# Fitting a nanobody to the helices of TadA

A lone tyrosine is the only aromatic residue on a helical patch of bacterial TadA, the tRNA(Arg) A34 adenosine deaminase. The rest of the patch mixes alanines, leucines and a valine with long, charged side chains. TadA is the target here, and the binder is a 122-residue nanobody.

The target sequence: MITEKDRKYLRKCVALAAAALEKGNSPFGSILVSKDGEVLFEDHNRDAGGDNTRHPEFEIAKWAIANLTEDERKESVVYTSGEHCSMCASAHGLAGLGRIVYATSSEQLQEWKEELGAERGMLKGLAVTEVLRDIQLDGPEPELAEAIKALHYEYHRGRTKL

The starting nanobody: QVQLVESGGGVVQAGGSLRLSCAASGSDFDELLSAWYRQAPGNVRRLVAAILSSGRNANYEDSVRGRFTISRDNAENTVSLQMNSLKPEDTAIYYCNVFALFKGSGEAENSWGQGTQVTVSS

In silico complex, binder last:
């Protein structure tokens, strides 16, 4: 269940997503939180320069391996504006990271991109549970999902299916 | 804490127009995203329109596209909704919503106004 404490962290992810958009990146933001509630690392998508692998969840996994013990990673929580893609879900699992909390699902994002006529890309849009075993996963968060939808519509403004 | 005050609601005949305004106040915040939502009796609150702080990018629910226009006035710290060609199905309580980032604390807040009634009669 998503708690009010979880919503506080998700709001920070939305702020990071908005910051990414202002810089021309896809609007995604994510944070890593310790078992004690400390924000350890935060990032947003950085694909504007052409590197479509610059996902915040991927950077979180790399940072966590470099900076945390195995137990600290297992006890941590990743909050994200959007559910991990297959690349990020794989990195999350291989890094031994814990619970995932997301505001919007991969399925929601695919629906919005289809409505906007946006390019679907090479990834199938699999849910995290199709990539990882035994992961604690909470989401979507309906109140925040609408704000994130608006960011994605803003990012894709003017694109239509032909 | 961000305080939001909506105004401009009222009763109008179908085909008419109204302009809603939302004044935001509080200490040391940036508005990242501003929006209008509406709630008809017995229904859930739904997004009508949203606009980023830059004022350049607006998004609309399909049923209002072409009839409603969301805009920002950064000098007055307001967000407005111009509603044209109103239909009875537009009758609802309209809520201003601001997603704000506080400069001092670095925390984010999703703030709502008290709502303003719009009634469109046939």
């Amino acid at each position: 269940m998503i708690t009010e404490k979880d919503r506080k962290y998700l709001r920070k992810c939305v702020a990071l997503a908005a910051a990414a958009l202002e810089k021309g990146n896809s609007p995604f933001g994510s944070i890593l939180v310790s078992k004690d509630g400390e924000v350890l690392f935060e990032d947003h998508n950085r694909d504007a320069g052409g590197d479509n692998t610059r996902h915040p969840e991927f950077e979180i996994a790399k940072w966590a391996i470099a900076n945390l013990t195995e137990d600290e990673r297992k006890e941590s929580v990743v909050y994200t504006s959007g559910e991990h893609c297959s690349m990020c879900a794989s990195a999350h699992g291989l890094a031994g990271l814990g619970r995932i909390v997301y505001a919007t699902s991969s399925e929601q994002l695919q629906e919005w991109k289809e409505e906007l006529g946006a390019e679907r890309g090479m990834l199938k849009g699999l849910a995290v549970t199709e990539v990882l075993r035994d992961i604690q996963l909470d989401g979507p968060e309906p109140e925040l999902a609408e704000a994130i939808k608006a960011l994605h519509y803003e990012y894709h403004r003017g694109r239509t299916k032909l | 804490q961000v305080q939001l005050v909506e105004s401009g609601g009222g009763v109008v005949q179908a085909g008419g127009s109204l302009r809603l305004s939302c004044a935001a106040s509080g200490s040391d915040f940036d508005e990242l995203l501003s929006a209008w939502y509406r709630q008809a009796p017995g229904n859930v609150r739904r997004l009508v329109a949203a606009i980023l702080s830059s004022g350049r990018n607006a998004n609309y629910e399909d049923s209002v596209r072409g009839r409603f226009t969301i805009s920002r006035d950064n000098a007055e710290n307001t967000v407005s909704l111009q509603m044209n060609s109103l239909k009875p199905e537009d009758t609802a309580i309209y809520y201003c919503n601001v997603f704000a980032l506080f400069k001092g604390s670095g925390e984010a807040e999703n703030s709502w106004g008290q709502g303003t009634q719009v009634t469109v009669s046939s």

Every structure here is a computer model, and every binding effect is predicted from those models, not measured. A script picks the substitutions and applies them to the parent, the best design so far. Numbering runs sequentially along each chain, without an antibody scheme. All substitutions are in the nanobody, whose binding loops are CDR1, CDR2 and CDR3.

## The CDR2 and CDR3 loops

Is N57R/A58T/K103R/A108Y deleterious to binding? Yes, it is predicted to be. The variant adds a positive charge to CDR2 and an aromatic ring to CDR3, but neither it nor the starting design can be placed reliably on TadA, so no contact explains the result.

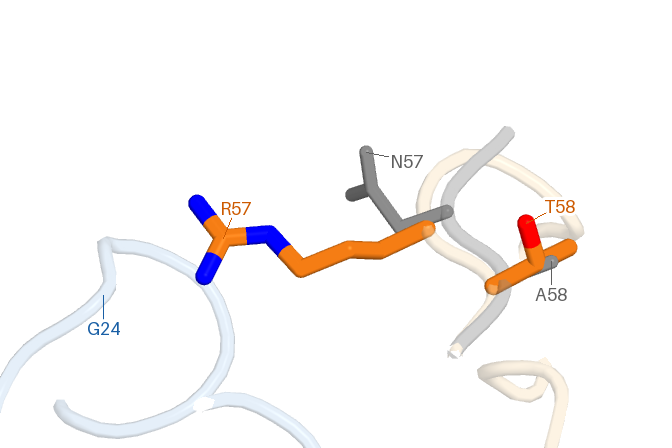
N57R/A58T near target G24, with the old binder overlaid on the new pose, old side chains in gray, new ones in orange and target residues in blue. Each close-up shows one of several predicted models, with close polar atoms joined by dashes; some don't hold up in repeat predictions, and the text doesn't count them.

Does binding go up, go down or stay flat after L52K/A58N? Down, by prediction. Both substitutions make CDR2 more polar, but with the pose still uncertain, there is no telling what they face.

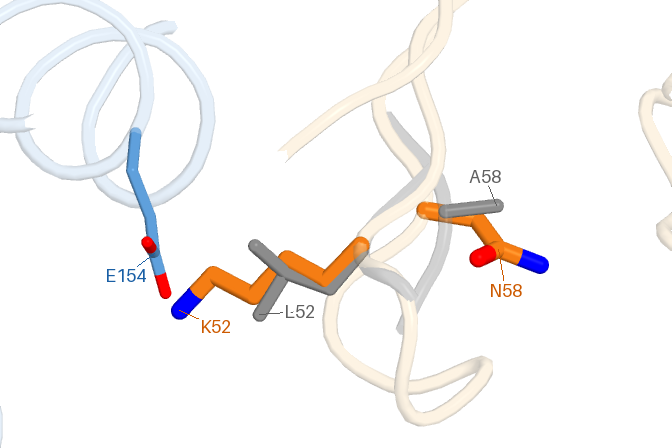
L52K/A58N near target E154, with the old binder overlaid on the new pose.

What is the effect of N57R alone? It is unfavorable: predicted binding suffers. Arginine could in principle pair with one of the target's glutamates, yet adding it produces no dependable pose.

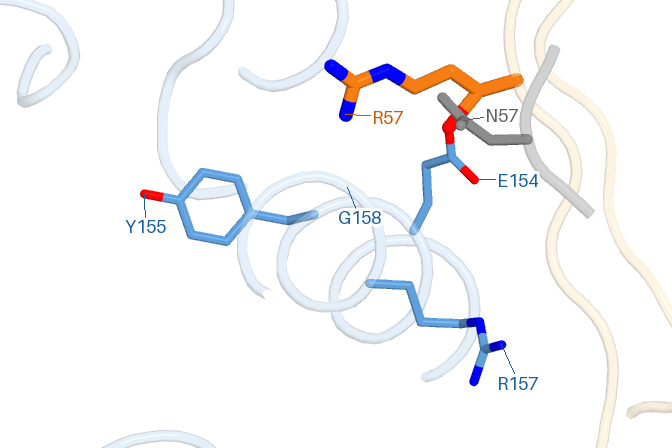
N57R with target E154, Y155, R157 and G158.

Might S53T/N59G/G106A/A108T bind more poorly? Yes, poorer binding is expected. CDR2 gains a flexible glycine and CDR3 loses one, but the placement remains too doubtful to interpret. The starting design is still the parent.

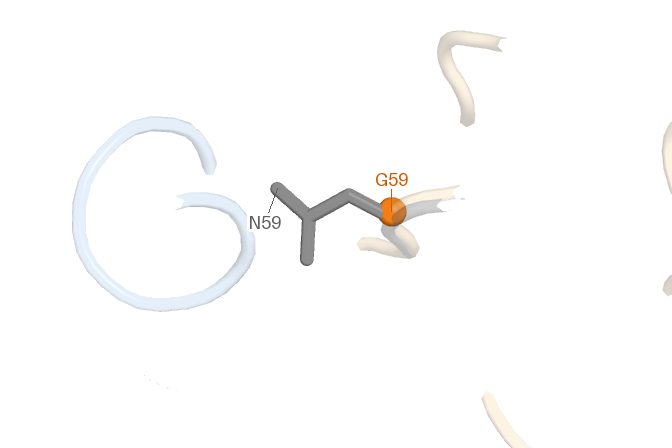
N59G, with the old binder overlaid on the new pose and no target residue close enough to draw.

## CDR1 and the loops facing the glutamates

Is D28S bad news for binding? No, the prediction is good news, and this variant becomes the parent. The nanobody now takes a well-defined pose, although S28 in CDR1 makes no lasting contact with TadA. Removing a negative charge may help near a glutamate-rich surface, or may change the loop's shape, but the contacts do not say.

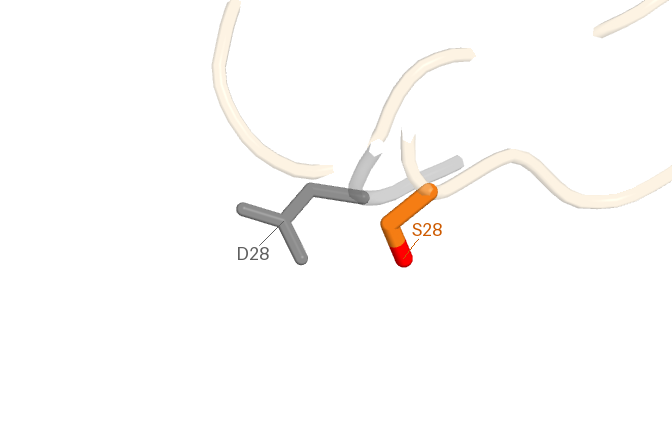
D28S, with no target residue close enough to draw.

Does L52F/N110Q impair binding? Yes, modelled binding is impaired. In the parent, L52 rests against target A150 and E154, while N110 hydrogen-bonds to target E143. With both side chains enlarged, the pose becomes uncertain again. Either could be spoiling the fit.

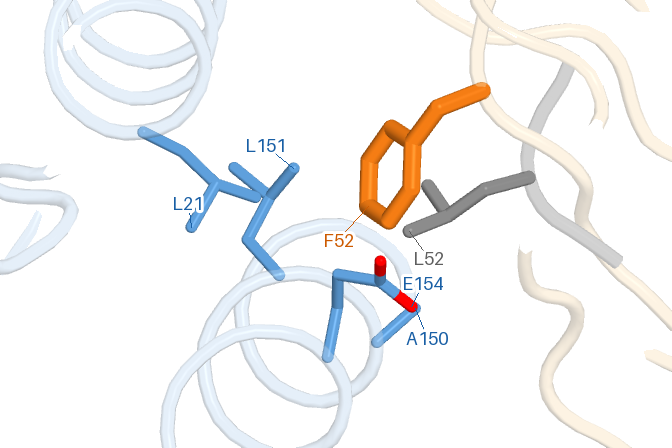
L52F among target L21, A150, L151 and E154.

Is S54R/N57R/A100V/N110L deleterious? No, it is predicted to be advantageous, and it is carried forward. S54 only grazes target E154, whereas R54 forms a salt bridge with target E22. N57 brushes target E154 and R157; its arginine replacement lies against R157 and hydrogen-bonds to its backbone, despite their like charges. L110 trades the hydrogen bond to target E143 for packing against it.

Position 100 has no steady partner before or after, and the binder's L52 loses target A150. No single substitution can take the credit, least of all N57R, which fares badly alone in the starting design.

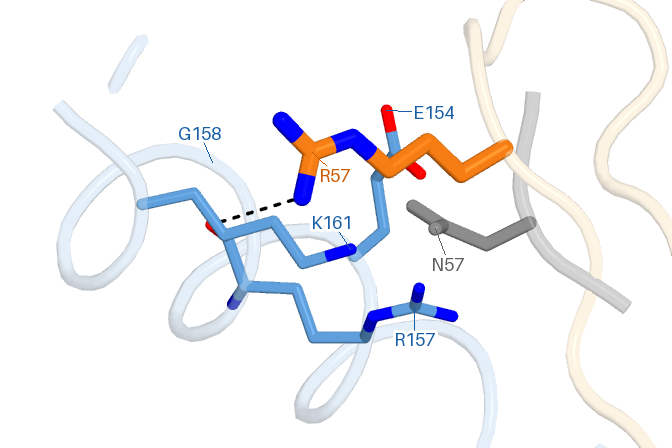
N57R with target E154, R157, G158 and K161.

## The nonpolar middle and its rim

Up, down or flat after L32F? Predicted binding goes down. L32 sits on target A15, while the phenylalanine meets target V14 and A18. Elsewhere the binder's F99 gains target A147, but its L52 loses target L151. The larger ring may be nudging its neighbors out of a better arrangement.

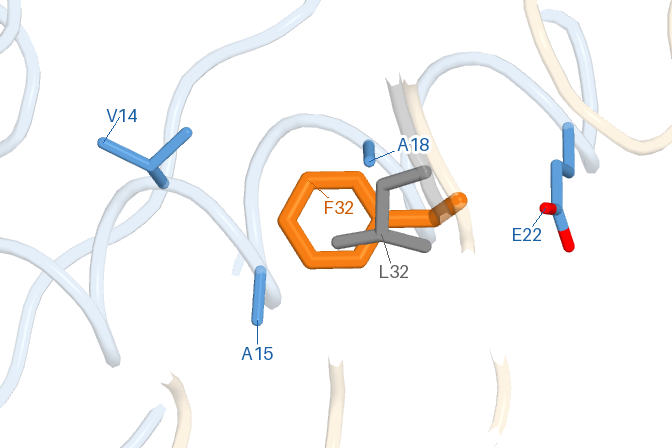
L32F beside target V14, A15, A18 and E22.

How does L32S/L52F/G55A affect binding? Very unfavorably: the computed loss is large. The parent has L32 on target A15, L52 on target L151 and E154, and G55 just within reach of E154. The variant has no reliable pose. Both variants containing L52F lose their pose, which casts suspicion on that ring without isolating it.

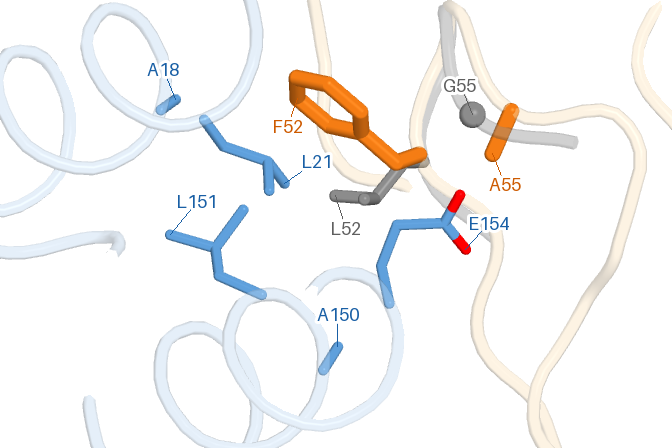
L52F/G55A with target A18, L21, A150, L151 and E154.

Should we expect N59F/F99I to bind more poorly? Yes, far poorer binding is expected. F99 spans target R11 and V14, but isoleucine reaches only V14. F59 keeps the asparagine's contact with target Y153 and adds R157. Among other shifts, the binder's D62 gains a salt bridge to target R157, while its R54 loses the one to E22 and its L52 leaves L151. Losing a flat ring against an arginine is one plausible cost, though added bulk at 59 may also matter.

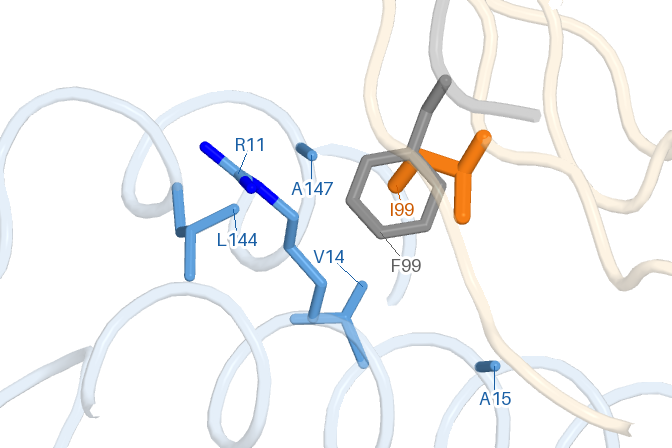
F99I with target R11, V14, A15, L144 and A147.

Is R54N bad news? It is neither good nor bad: predicted binding is about the same, and the parent keeps R54. Asparagine gives up the salt bridge to target E22 and merely skims E154. The binder's L52 and F99 pick up target A150 and L144 respectively, while its Y37 loses packing with E146. Perhaps those gains compensate, or perhaps the salt bridge is worth little, as is common where water competes for the charges.

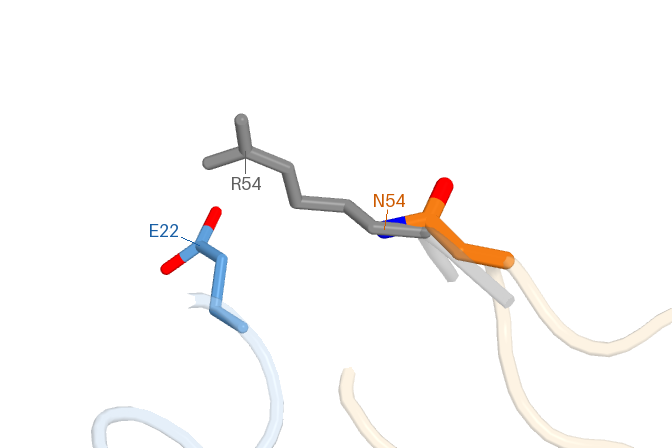
R54N near target E22.

## Along the N-terminal helix

Does G55I/A108Y impair binding? No, it improves predicted binding and gives a new parent. Where G55 hardly reaches target E154, I55 leans on target E22. A108 meets only target R11, whereas Y108 covers R11, K12 and A15. The carbon stems of arginine and lysine can make a good bed for an aromatic ring.

The pose also shifts. The binder's L33 meets target L151, framework L47 meets target A150, and framework Y37 hydrogen-bonds to the backbone of target E146. The binder's R57 no longer presses against the like-charged target R157. Any of these may contribute.

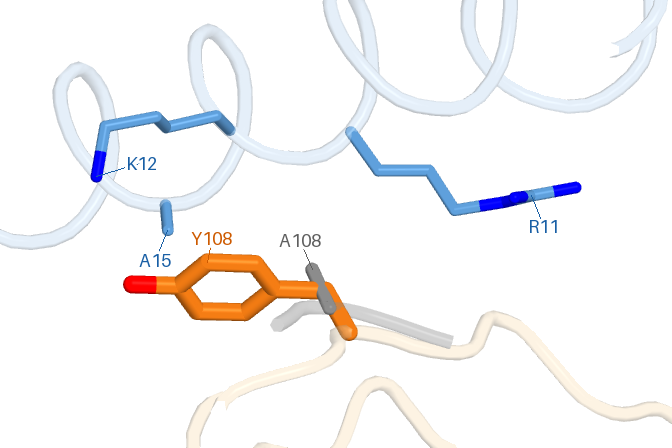
A108Y with target R11, K12 and A15.

Is L101Q/G104E deleterious? No, it is computed to be advantageous, and both substitutions stay. Neither CDR3 position holds a steady contact with TadA before or after, so the contacts offer no explanation. Polar side chains may simply suit a stretch of loop that faces water.

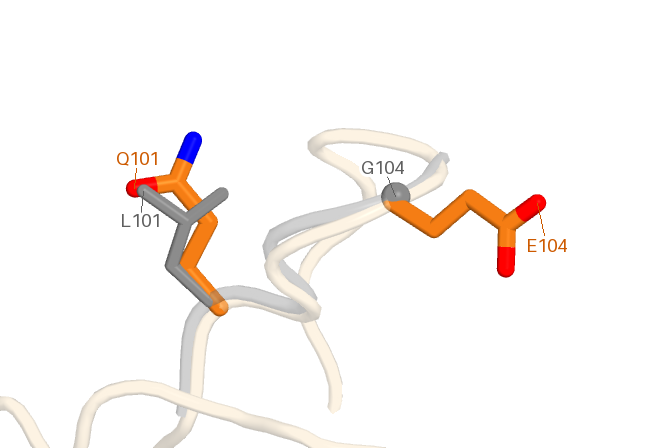
L101Q/G104E, with no target residue close enough to draw.

Which way does binding move after L32I? Up, in the prediction, so I32 joins the parent. Leucine sits firmly on target A15, while isoleucine only brushes A15 and A18. Together with the earlier loss from phenylalanine, this suggests that position 32 benefits from an aliphatic side chain that does not crowd the helix.

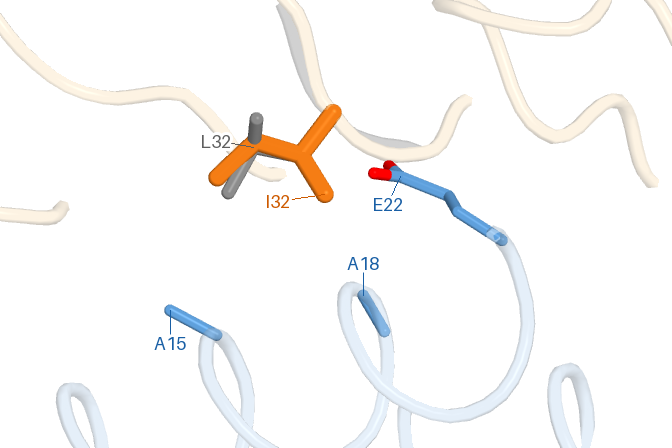
L32I beside target A15, A18 and E22.

What does Y108P do to binding? It is strongly unfavorable in the model. Proline still touches target R11 and K12, but loses A15 and the hydrogen bond that the parent's backbone makes here to R11. The pose shifts, undoing the binder's L33 contact with target L151, its L47 contact with A150 and its Y37 hydrogen bond to E146. Proline both removes the broad ring and constrains the backbone, and either change could unseat the loop.

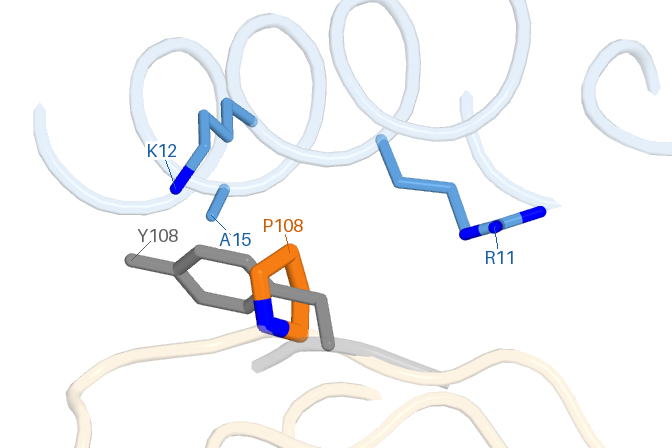
Y108P with target R11, K12 and A15.

## Along the C-terminal helix

Might R57N/Y108A/L110N bind more poorly? Yes, much poorer binding is expected. N57 adds a hydrogen bond to the contact that R57 has with target E154. A108 keeps the backbone hydrogen bond to target R11 but gives up K12 and A15. N110 bonds to the backbone of target E143, replacing leucine's packing against E143 and L144. The pose moves, and the binder's L33 and L47 again lose L151 and A150 respectively. The new hydrogen bonds apparently cannot repay the lost packing, though the blame cannot be divided.

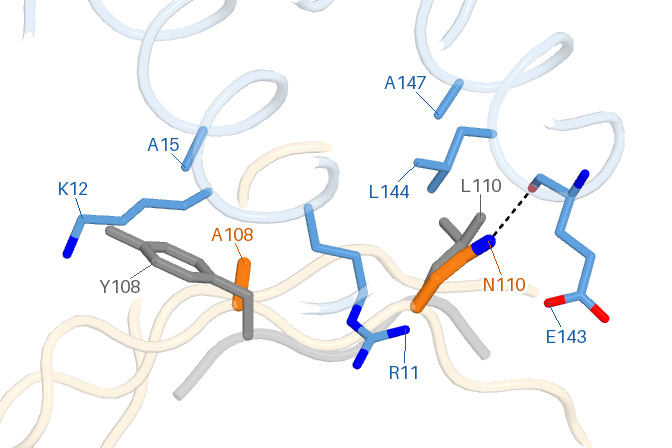
Y108A/L110N with target R11, K12, A15, E143, L144 and A147.

Does L33F/R56G/R57Q impair binding? No, predicted binding improves, and the variant becomes the parent. L33 touches target A147 and L151; F33 keeps both and reaches V14 and A18, bridging the two helices. Q57 stays against target E154 and adds a hydrogen bond, and the binder's L52 also gains E154. Position 56 has no steady contact either way. The bridging ring is an attractive explanation, but two positive charges disappear in the same step.

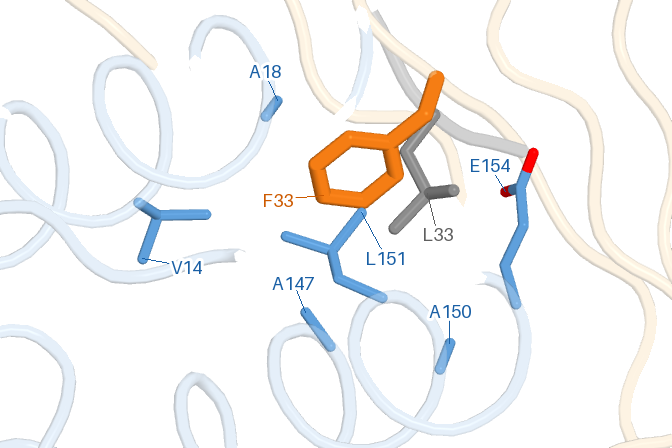
L33F among target V14, A18, A147, A150, L151 and E154.

Is Q57Y/N59Y/E107Y bad news? Yes, predicted binding falls sharply, and the parent stands. Y57 abandons the hydrogen bond to target E154 for contacts with R159 and K161. Y59 adds target Y153 and G158 to the asparagine's E154 and R157. Y107 only grazes target K8, where E107 forms a salt bridge.

The binder's A58 gains a backbone hydrogen bond to target R159 and its D62 a salt bridge to R157, but its Y37 loses packing with E146 and its W112 a hydrogen bond to E143. Contacts near the target's tail seem a poor exchange for those given up.

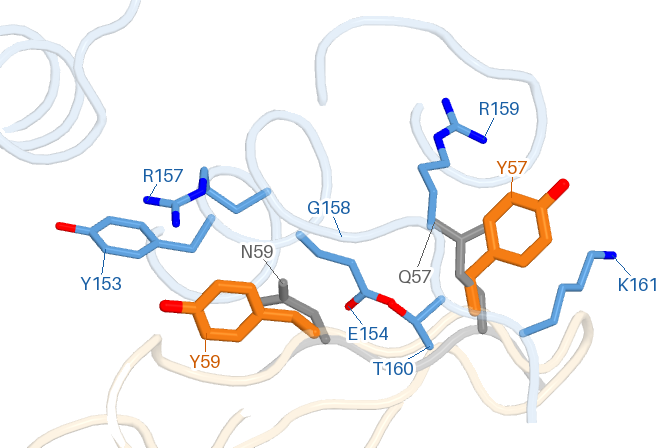
Q57Y/N59Y with target Y153, E154 and the stretch from R157 to K161.

## What TadA wants from a binder

The best design overall is the parent produced by L33F/R56G/R57Q. It has a confidently modelled interface and is predicted to bind far better than the start.

Its sequence: QVQLVESGGGVVQAGGSLRLSCAASGSSFDEIFSAWYRQAPGNVRRLVAAILSRIGQANYEDSVRGRFTISRDNAENTVSLQMNSLKPEDTAIYYCNVFVQFKESGEYELSWGQGTQVTVSS

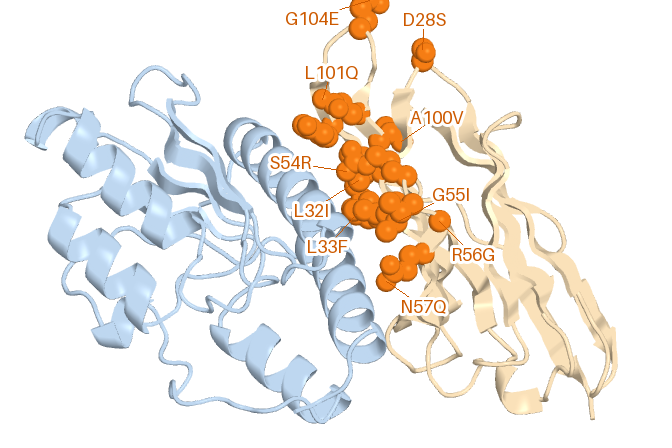
The whole final complex, with TadA in pale blue, the nanobody in pale orange and side chains that differ from the start as orange spheres.

Relative to the start, this design carries D28S/L32I/L33F/S54R/G55I/R56G/N57Q/A100V/L101Q/G104E/A108Y/N110L.

The predictions favor nonpolar coverage of both helices. Aromatic rings suit binder position 33, bridging target V14 and A18 to A147 and L151; position 99, over target R11, V14 and A15; and position 108, along target R11, K12 and A15. Leucines suit position 52, against target L21 and E154, and position 110, against target E143, L144 and A147. Framework Y37, L47 and W112 complete the contact with the C-terminal helix.

At the rim, the favored design has amides at 57 and 59 beside target E154, a glutamate at 107 for target K8, and an isoleucine at 55 on target E22. The salt bridge from position 54 appears dispensable. The predictions also favor isoleucine at 32 and, away from direct contact, serine at 28 and the Q101/E104 pair.

They disfavor phenylalanine at 32 and proline at 108, each tested alone. Less certainly, because the evidence comes from combined substitutions, they disfavor rings at 52, 57, 59 and 107 and smaller side chains at 99 and 108. On this surface, extra bulk seems to pay only where it leaves the rest of the nanobody well seated.